User: An aspartate sits in a loop just past a helix of my target, a carrier domain-containing protein from Pseudomonas. How does this antibody Fv meet it?

Target: MLEDTLKADITADYTAWIEEALENPVAQDENFLDVGGNSMIALELNKRLRKKYDIEVSIEKLFNKSIADAINHSLNQ

Starting Fv: VH: QVQLQQSGAELVKPGASVKLSCKASGYTFTEGKMNWVRQRPEQGLEWIGWIYPANGDTQYNEKFKGKATLTTDTSSSTAYMQLSRLTSEDSAVYFCARRKYLPINDYWGQGTLVTVSA VL: DIVMTQSPATLSVTPGDRVSLSCRASQSVRAWLHWYQQKSHESPRLLIKYAKALESGIPSRFSGSGSGSDFTLSINSVEPEDVGVYYCQNTYGETPTFGAGTKLELK

Computed backbone of the complex, before any changes:
């Protein structure tokens, strides 16, 4: 329960950062590449995650899964 | 067992600099960040900054930019903080604290007393 | 910076009392709020993490509640060894900030 709350906070930040970079709304169940993401944005997002939360997301998961699934994979380490 | 062993007390004159150390053991030094925190007499706790030993990245509380400089030596698992241009306002106990994943300070050093006096 | 305001500044109690310590944030910190205990001449010790989670090895008489901007640390039956200063800390903001502390002392 507490872990789910922390996951939700991190996922909300990450989604907001994607929206900021793309200047468009993004749903968590969408794929990062499908919404206009690219490798440069993905690397910058990982810098922000490492700085704020001491985590990073697998670029492979981000490109091949939904945004939500990629974050969840990183948090279920 | 995680341990953070800090260097001994310092008595220094105004205008001088001091370099404090924090030796880590019981975990992989490069896997986490190290926080530094100040506690002045009869006052609370102030975050100074963190350093990430894996790559040397730092973040400072704006209040301490120009005052504190954080470095590490990964070969000895030691974090350092240099305090420059000391004044009596810098007299305090200085702690290092391990930053745990999903940031939290779970282990603290014993503190180093710095006394700045003329 | 997010300002953390703790009250009361000092709390005088008798062993066995139930006590509550308040921590308020100047803006929402969600659940990224932690409590530390510092006994005389010691370093701080983590008590409660993420507002409500008890750190391993901490007695069950301690508990945390709240979210957003209003938080409480509770001790359901104070013991003499609980004397010390209690600090809240937020880690939601870019600059982690501590409250000024609540000193718990015996009458």
């Amino acid at each position: 329960m507490l872990e789910d709350t922390l996951k939700a906070d991190i996922t909300a930040d990450y989604t907001a950062w994607i929206e900021e970079a793309l200047e468009n709304p993004v749903a968590q169940d969408e794929n990062f590449l499908d919404v206009g993401g690219n490798s440069m944005i993905a690397l910058e997002l990982n810098k922000r995650l490492r700085k704020k939360y001491d985590i990073e997301v697998s670029i492979e998961k981000l490109f091949n899964k939904s945004i939500a699934d990629a974050i969840n994979h990183s948090l279920n380490q | 067992q995680v341990q953070l062993q800090q260097s001994g007390a310092e008595l220094v004159k105004p205008g001088a600099s001091v370099k404090l150390s924090c030796k880590a053991s019981g975990y992989t030094f490069t896997e986490g960040k190290m926080n530094w925190v100040r506690q002045r007499p009869e006052q609370g706790l102030e975050w100074i900054g963190w350093i990430y030993p894996a790559n040397g990245d730092t973040q400072y509380n704006e209040k301490f930019k120009g005052k504190a400089t954080l470095t590490t030596d990964t070969s000895s698992s030691t974090a350092y903080m240099q305090l420059s241009r000391l004044t009596s306002e810098d007299s305090a106990v200085y702690f290092c604290a391990r930053r745990k994943y999903l940031p939290i300070n779970d282990y603290w050093g014993q503190g180093t007393l710095v006394t700045v006096s003329a | 910076d997010i300002v953390m305001t703790q009250s009361p500044a000092t709390l005088s109690v008798t062993p066995g009392d139930r006590v509550s310590l308040s921590c308020r944030a100047s803006q929402s910190v969600r659940a990224w709020l932690h409590w530390y205990q510092q006994k005389s001449h010691e370093s701080p010790r983590l008590l409660i993490k993420y507002a409500k989670a008890l750190e391993s090895g901490i007695p069950s008489r301690f508990s945390g509640s709240g979210s957003g901007s209003d938080f409480t640390l509770s001790i359901n039956s104070v013991e003499p060894e609980d004397v010390g200063v209690y600090y809240c800390q937020n880690t939601y903001g870019e600059t982690p900030t501590f409250g000024a502390g609540t000193k718990l002392e015996l009458k």

Expert: That is target Asp54, numbering sequentially along each chain, as I also do for the antibody. It forms salt bridges with heavy Lys33 and Arg99, which also hydrogen-bond to the target backbone just before it. Heavy Pro103 and Tyr101 rest against target Tyr53 and Ile55. The light chain covers the target's first helix, with Arg30 at Asp9, Tyr50 on Leu6, and Trp32 across both. Every structure and outcome here is computed, not measured.

User: Taking the starting Fv as the template, does heavy P103L retain, exceed or fall short of its binding?

Expert: It is predicted to exceed it. Leucine keeps the packing on target Tyr53 and adds a hydrogen bond from its backbone to Asp54, plausibly through the amide hydrogen that proline lacks. Heavy Leu102 now lies against target Ile55 and Leu75, and light Ala31 against Thr5, though heavy Arg99 loses its bond to the target's Lys52 backbone. This design becomes the template.

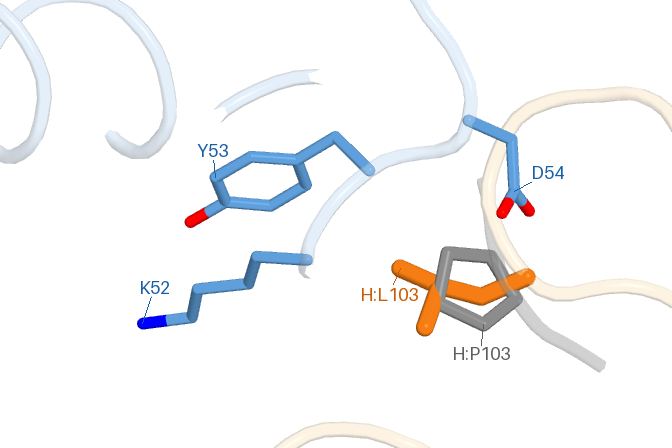
Heavy P103L beside target Lys52, Tyr53 and Asp54, with the old side chain gray, the new one orange and target residues blue. Each close-up shows one of several predicted models, with close polar atoms joined by dashes; some don't hold up in repeat predictions, and the text doesn't count them.

User: Tell me plainly whether heavy K100Y helps or harms.

Expert: It helps, as modelled. Lysine and tyrosine alike only graze target Asp54 from this CDR-H3 position. Heavy Arg99 recovers its bond to the target's Lys52 backbone, so the benefit may be indirect, through the loop's shape. The template takes this edit.

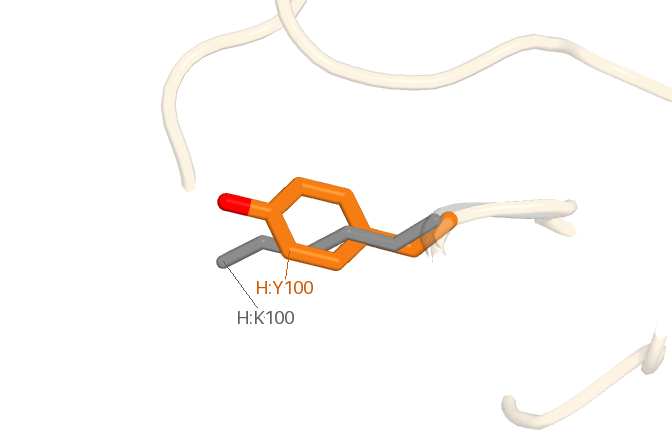
Heavy K100Y, with no target residue near enough to draw.

User: Rank heavy Y101R+N105L against the template.

Expert: The variant is predicted to bind more strongly. Arg101 trades tyrosine's packing on target Ile55 for hydrogen bonds to the backbone of Ser74 and Leu75. They lie at a helix end, where free carbonyls suit a long, positive donor. Heavy 105 has no lasting target contact either way. Heavy Arg99 loses its bond to target Lys52 again, and heavy Leu102 its packing on Tyr53. Neither edit can be credited alone, and both join the template.

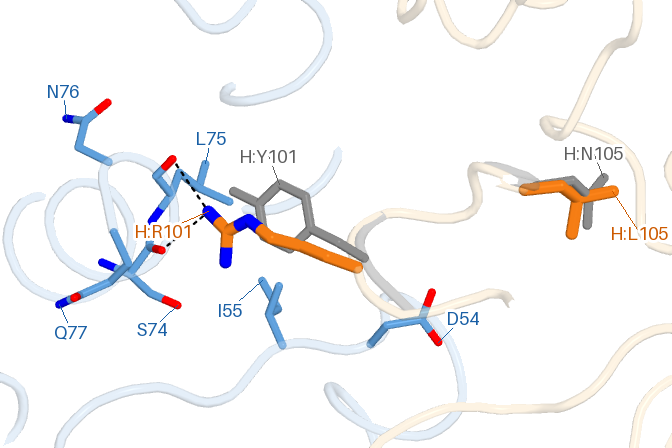
Heavy Y101R+N105L, with target Asp54, Ile55 and Ser74 through Gln77.

User: Would light Y50D strengthen the grip?

Expert: No, the predicted grip is far weaker. In the template, this CDR-L2 tyrosine lies on target Leu2 and Leu6. The variant cannot be placed reliably, so its contacts are unknown, but a short, charged aspartate is probably a poor cover for leucines. The template keeps tyrosine.

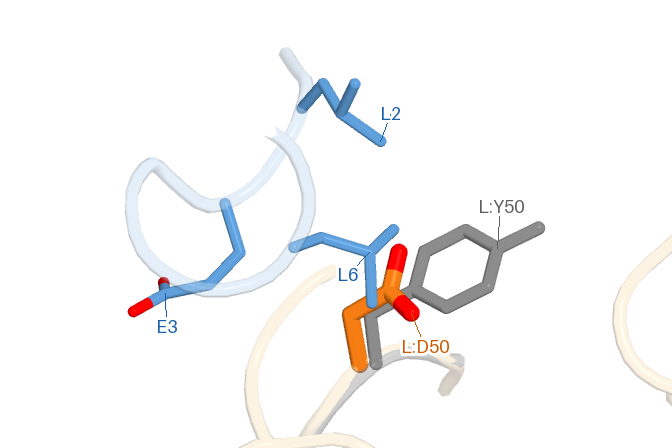
Light Y50D laid onto the template's pose, near target Leu2, Glu3 and Leu6.

User: Is heavy Y52F a gain or a loss?

Expert: Seemingly neither; the prediction is a wash. This CDR-H2 tyrosine only brushes target Arg50, and phenylalanine makes no consistent contact, so the hydroxyl appears to add little. The edit is not carried forward.

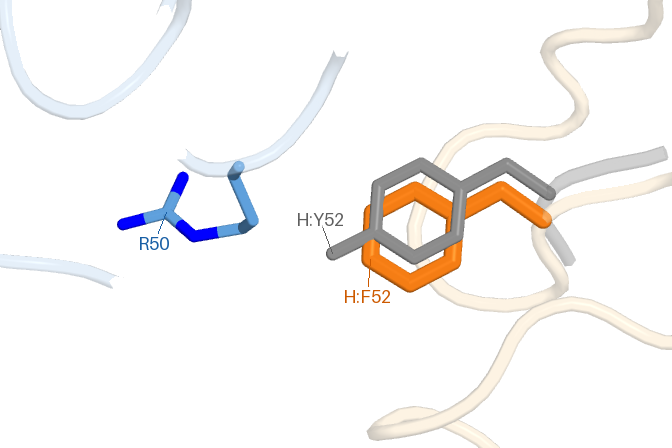
Heavy Y52F beside target Arg50.

User: What is your best estimate for light W32L+A53F: does it strengthen, weaken or preserve binding?

Expert: It weakens it greatly, by this estimate, and no dependable pose emerges. Light Trp32, in CDR-L1, spans target Leu6, Asp9, Ile10 and Tyr53 and hydrogen-bonds to Asp9. Leucine offers neither that breadth nor a side-chain donor. Light Ala53 hardly reaches target Met1, and phenylalanine might crowd that edge. Losing tryptophan is the likelier cause, but the edits are not separated. Both are dropped.

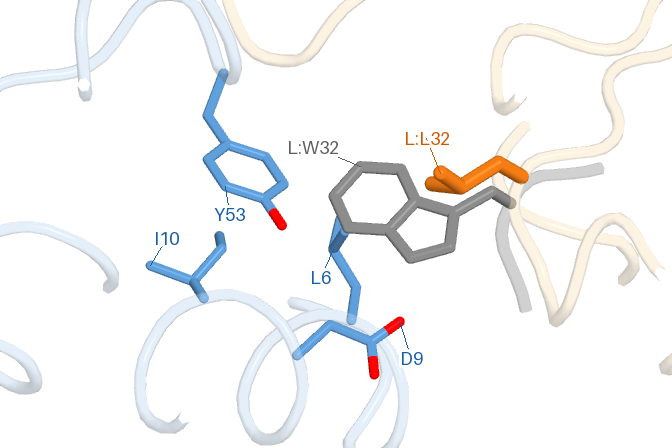
Light W32L with target Leu6, Asp9, Ile10 and Tyr53.

User: Does heavy L102M+light Y92G retain, exceed or fall short of the template's binding?

Expert: It falls far short in the prediction. Like leucine, heavy Met102 packs on target Ile55 and Leu75, and its backbone bonds to Tyr53 and Asp54. Light 92, in CDR-L3, has no regular target contact as either residue. The contacts don't explain the loss. Glycine might loosen its loop, or methionine might fit less snugly. The template stands.

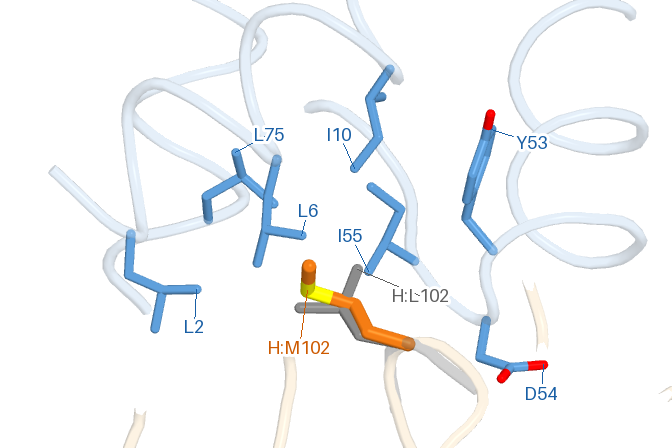
Heavy L102M among target Leu2, Leu6, Ile10, Tyr53, Asp54, Ile55 and Leu75.

User: Does heavy R99Y help or harm?

Expert: It harms predicted binding badly. Arg99 packs on target Asp54, forms a salt bridge with it, and bonds to the Lys51 backbone. Tyrosine merely skims Asp54. Heavy Lys33 shifts its backbone bond from target Arg50 to Lys51, and heavy Asp57 gains a salt bridge with Lys51, but these apparently cannot replace a positive charge beside Asp54. Arginine stays.

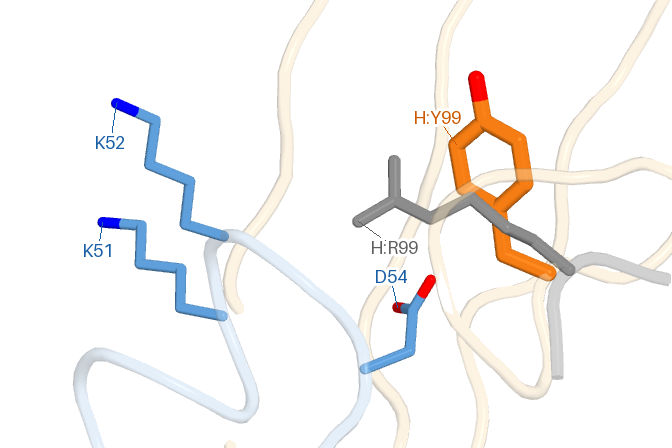
Heavy R99Y with target Lys51, Lys52 and Asp54.

User: Which binds more strongly, light A53T or the template?

Expert: Neither; they look equivalent as computed. Alanine scarcely meets target Met1, and threonine forms no stable contact. This edge of CDR-L2 seems to tolerate a small substitution without profiting from it. The template is unchanged.

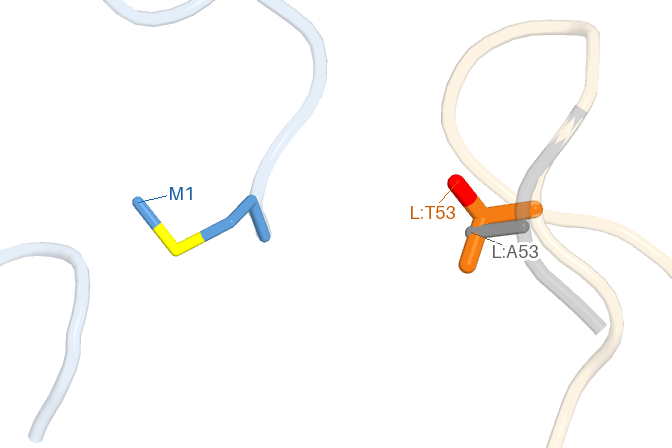
Light A53T near target Met1.

User: Would heavy R101Q+light Y50S tighten the hold?

Expert: No, the modelled hold is much weaker. Heavy Gln101, shorter and neutral, loses the bonds to target Ser74 and Leu75 and only grazes Tyr53 and Asp54. Light Ser50 brushes target Leu2, Glu3 and Leu6 without tyrosine's packing. Heavy Arg99 also loses its bond to target Lys51, and heavy Leu102 its bond to Asp54. Either edit could be responsible, and neither is kept.

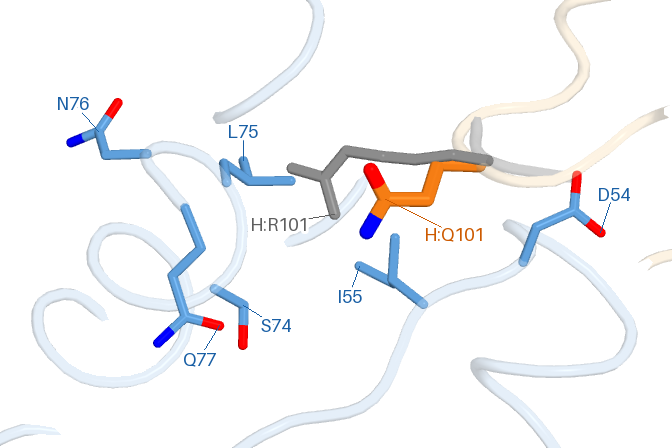
Heavy R101Q with target Asp54, Ile55 and Ser74 through Gln77.

User: In your view, is heavy L102E a gain or a loss?

Expert: Seemingly a large loss, going by the prediction. The pose shifts, and glutamate gives up leucine's contacts with target Tyr53, Asp54, Ile55 and Leu75. It packs on target Leu2 and bonds to the Glu3 backbone, close to that residue's like charge. Light Tyr50 picks up Glu3, but heavy Arg101 loses its helix-end bonds and heavy Arg99 its packing on Asp54. This greasy patch, flanked by acids, probably disfavors a carboxylate. Leucine remains.

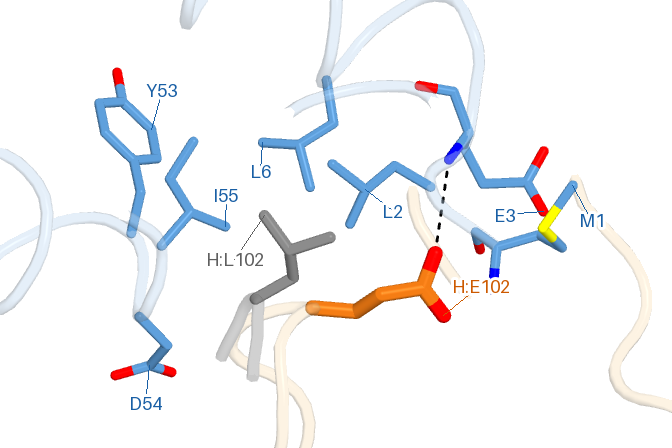
Heavy L102E with target Met1, Leu2, Glu3, Leu6, Tyr53, Asp54 and Ile55.

User: Can you estimate whether heavy L103Y strengthens, weakens or preserves binding?

Expert: It weakens it sharply, by this estimate. Leucine packs on target Tyr53 while its backbone bonds to Asp54. With tyrosine, the model finds no trustworthy placement. The ring may be too bulky here, though no contacts are available to confirm that. The edit is set aside.

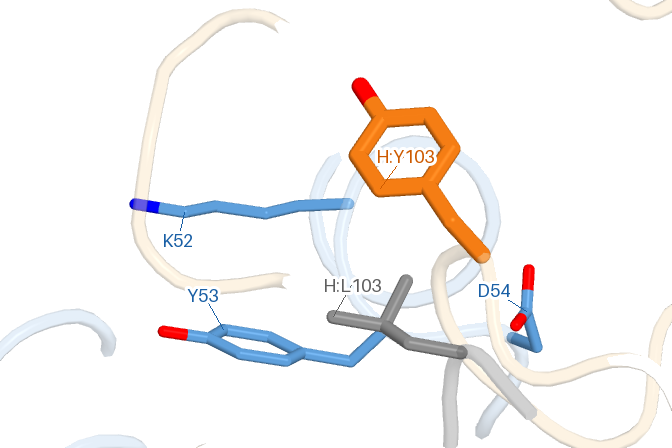
Heavy L103Y laid onto the template's pose, beside target Lys52, Tyr53 and Asp54.

User: Does light R30T retain the template's binding, exceed it or fall short?

Expert: It is expected to retain it. Threonine still packs on target Thr5 and Asp9, with a hydrogen bond to Asp9 replacing the salt bridge, while light Trp32 stops packing on that aspartate. A neutral donor seems sufficient at this CDR-L1 position. With nothing gained, the template keeps arginine.

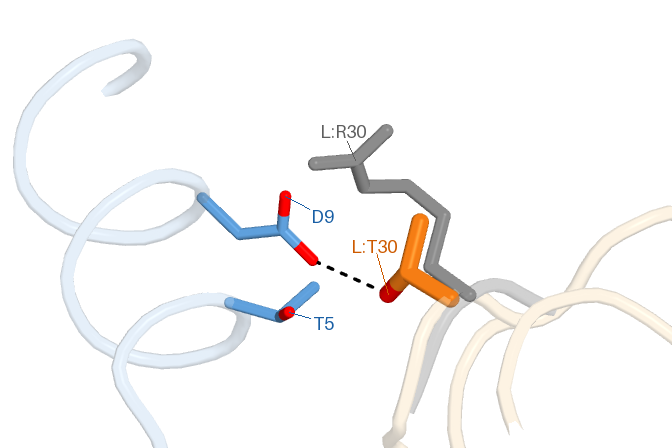
Light R30T with target Thr5 and Asp9.

User: Plainly, does heavy L103G help or harm?

Expert: It harms, as modelled. Glycine keeps the backbone bond to target Asp54 but has no side chain to set against Tyr53. Heavy Leu102 takes up packing on Tyr53 and heavy Arg99 regains its bond to the target's Lys52 backbone, without making up the difference. Leucine's side chain therefore seems to matter too, and it stays.

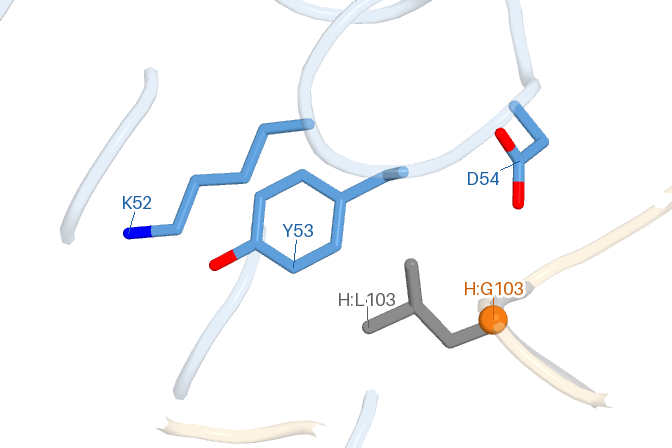
Heavy L103G with target Lys52, Tyr53 and Asp54.

User: How does heavy K33Y rank against the template?

Expert: The template is predicted to bind more strongly. This CDR-H1 lysine bonds to the target's Arg50 backbone, packs on Lys51 and forms a salt bridge with Asp54. Tyrosine only skims those residues, and heavy Leu102 loses its backbone bond to Asp54. A flexible, positive side chain appears to suit this spot better. The edit is dropped.

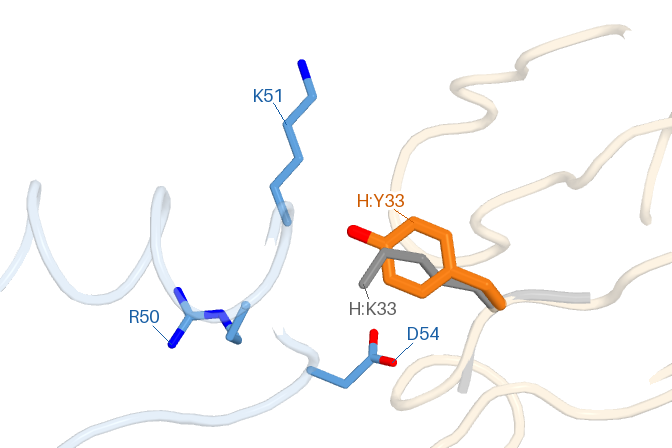
Heavy K33Y with target Arg50, Lys51 and Asp54.

User: Which design is best overall?

Expert: The one carrying heavy K100Y+Y101R+P103L+N105L. It is predicted to bind far better than the start, with a confidently modelled interface.

Final Fv: VH: QVQLQQSGAELVKPGASVKLSCKASGYTFTEGKMNWVRQRPEQGLEWIGWIYPANGDTQYNEKFKGKATLTTDTSSSTAYMQLSRLTSEDSAVYFCARRYRLLILDYWGQGTLVTVSA VL: DIVMTQSPATLSVTPGDRVSLSCRASQSVRAWLHWYQQKSHESPRLLIKYAKALESGIPSRFSGSGSGSDFTLSINSVEPEDVGVYYCQNTYGETPTFGAGTKLELK

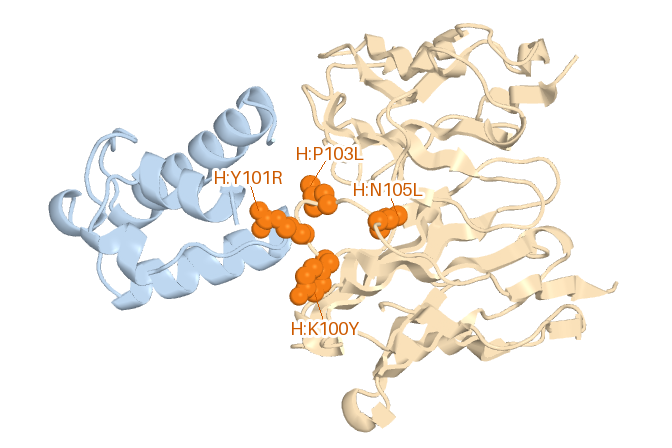
The whole final complex, with the target pale blue, the binder pale orange and side chains that differ from the start as orange spheres.

User: What does this target want from a binder?

Expert: The predictions favor positive side chains at heavy 33 and 99, meeting target Asp54 and the backbone before it. At heavy 102 and 103, they favor leucines that cover target Tyr53, Ile55 and Leu75 while their backbones bond to Asp54. Heavy Arg101 suits the target's helix end, though it is only changed alongside other edits, and heavy Tyr100 seems to help indirectly.

On the light chain, they favor aromatics over the target's first helix: Tyr50 on Leu2 and Leu6, and, on less direct evidence, Trp32 bridging Leu6, Asp9, Ile10 and Tyr53. Light 30 accepts arginine or threonine as a donor to Asp9, and heavy 52 and light 53 tolerate modest changes.

They argue against acids at heavy 102 or light 50, tyrosine in place of heavy Lys33 or Arg99, and proline, glycine or tyrosine at heavy 103.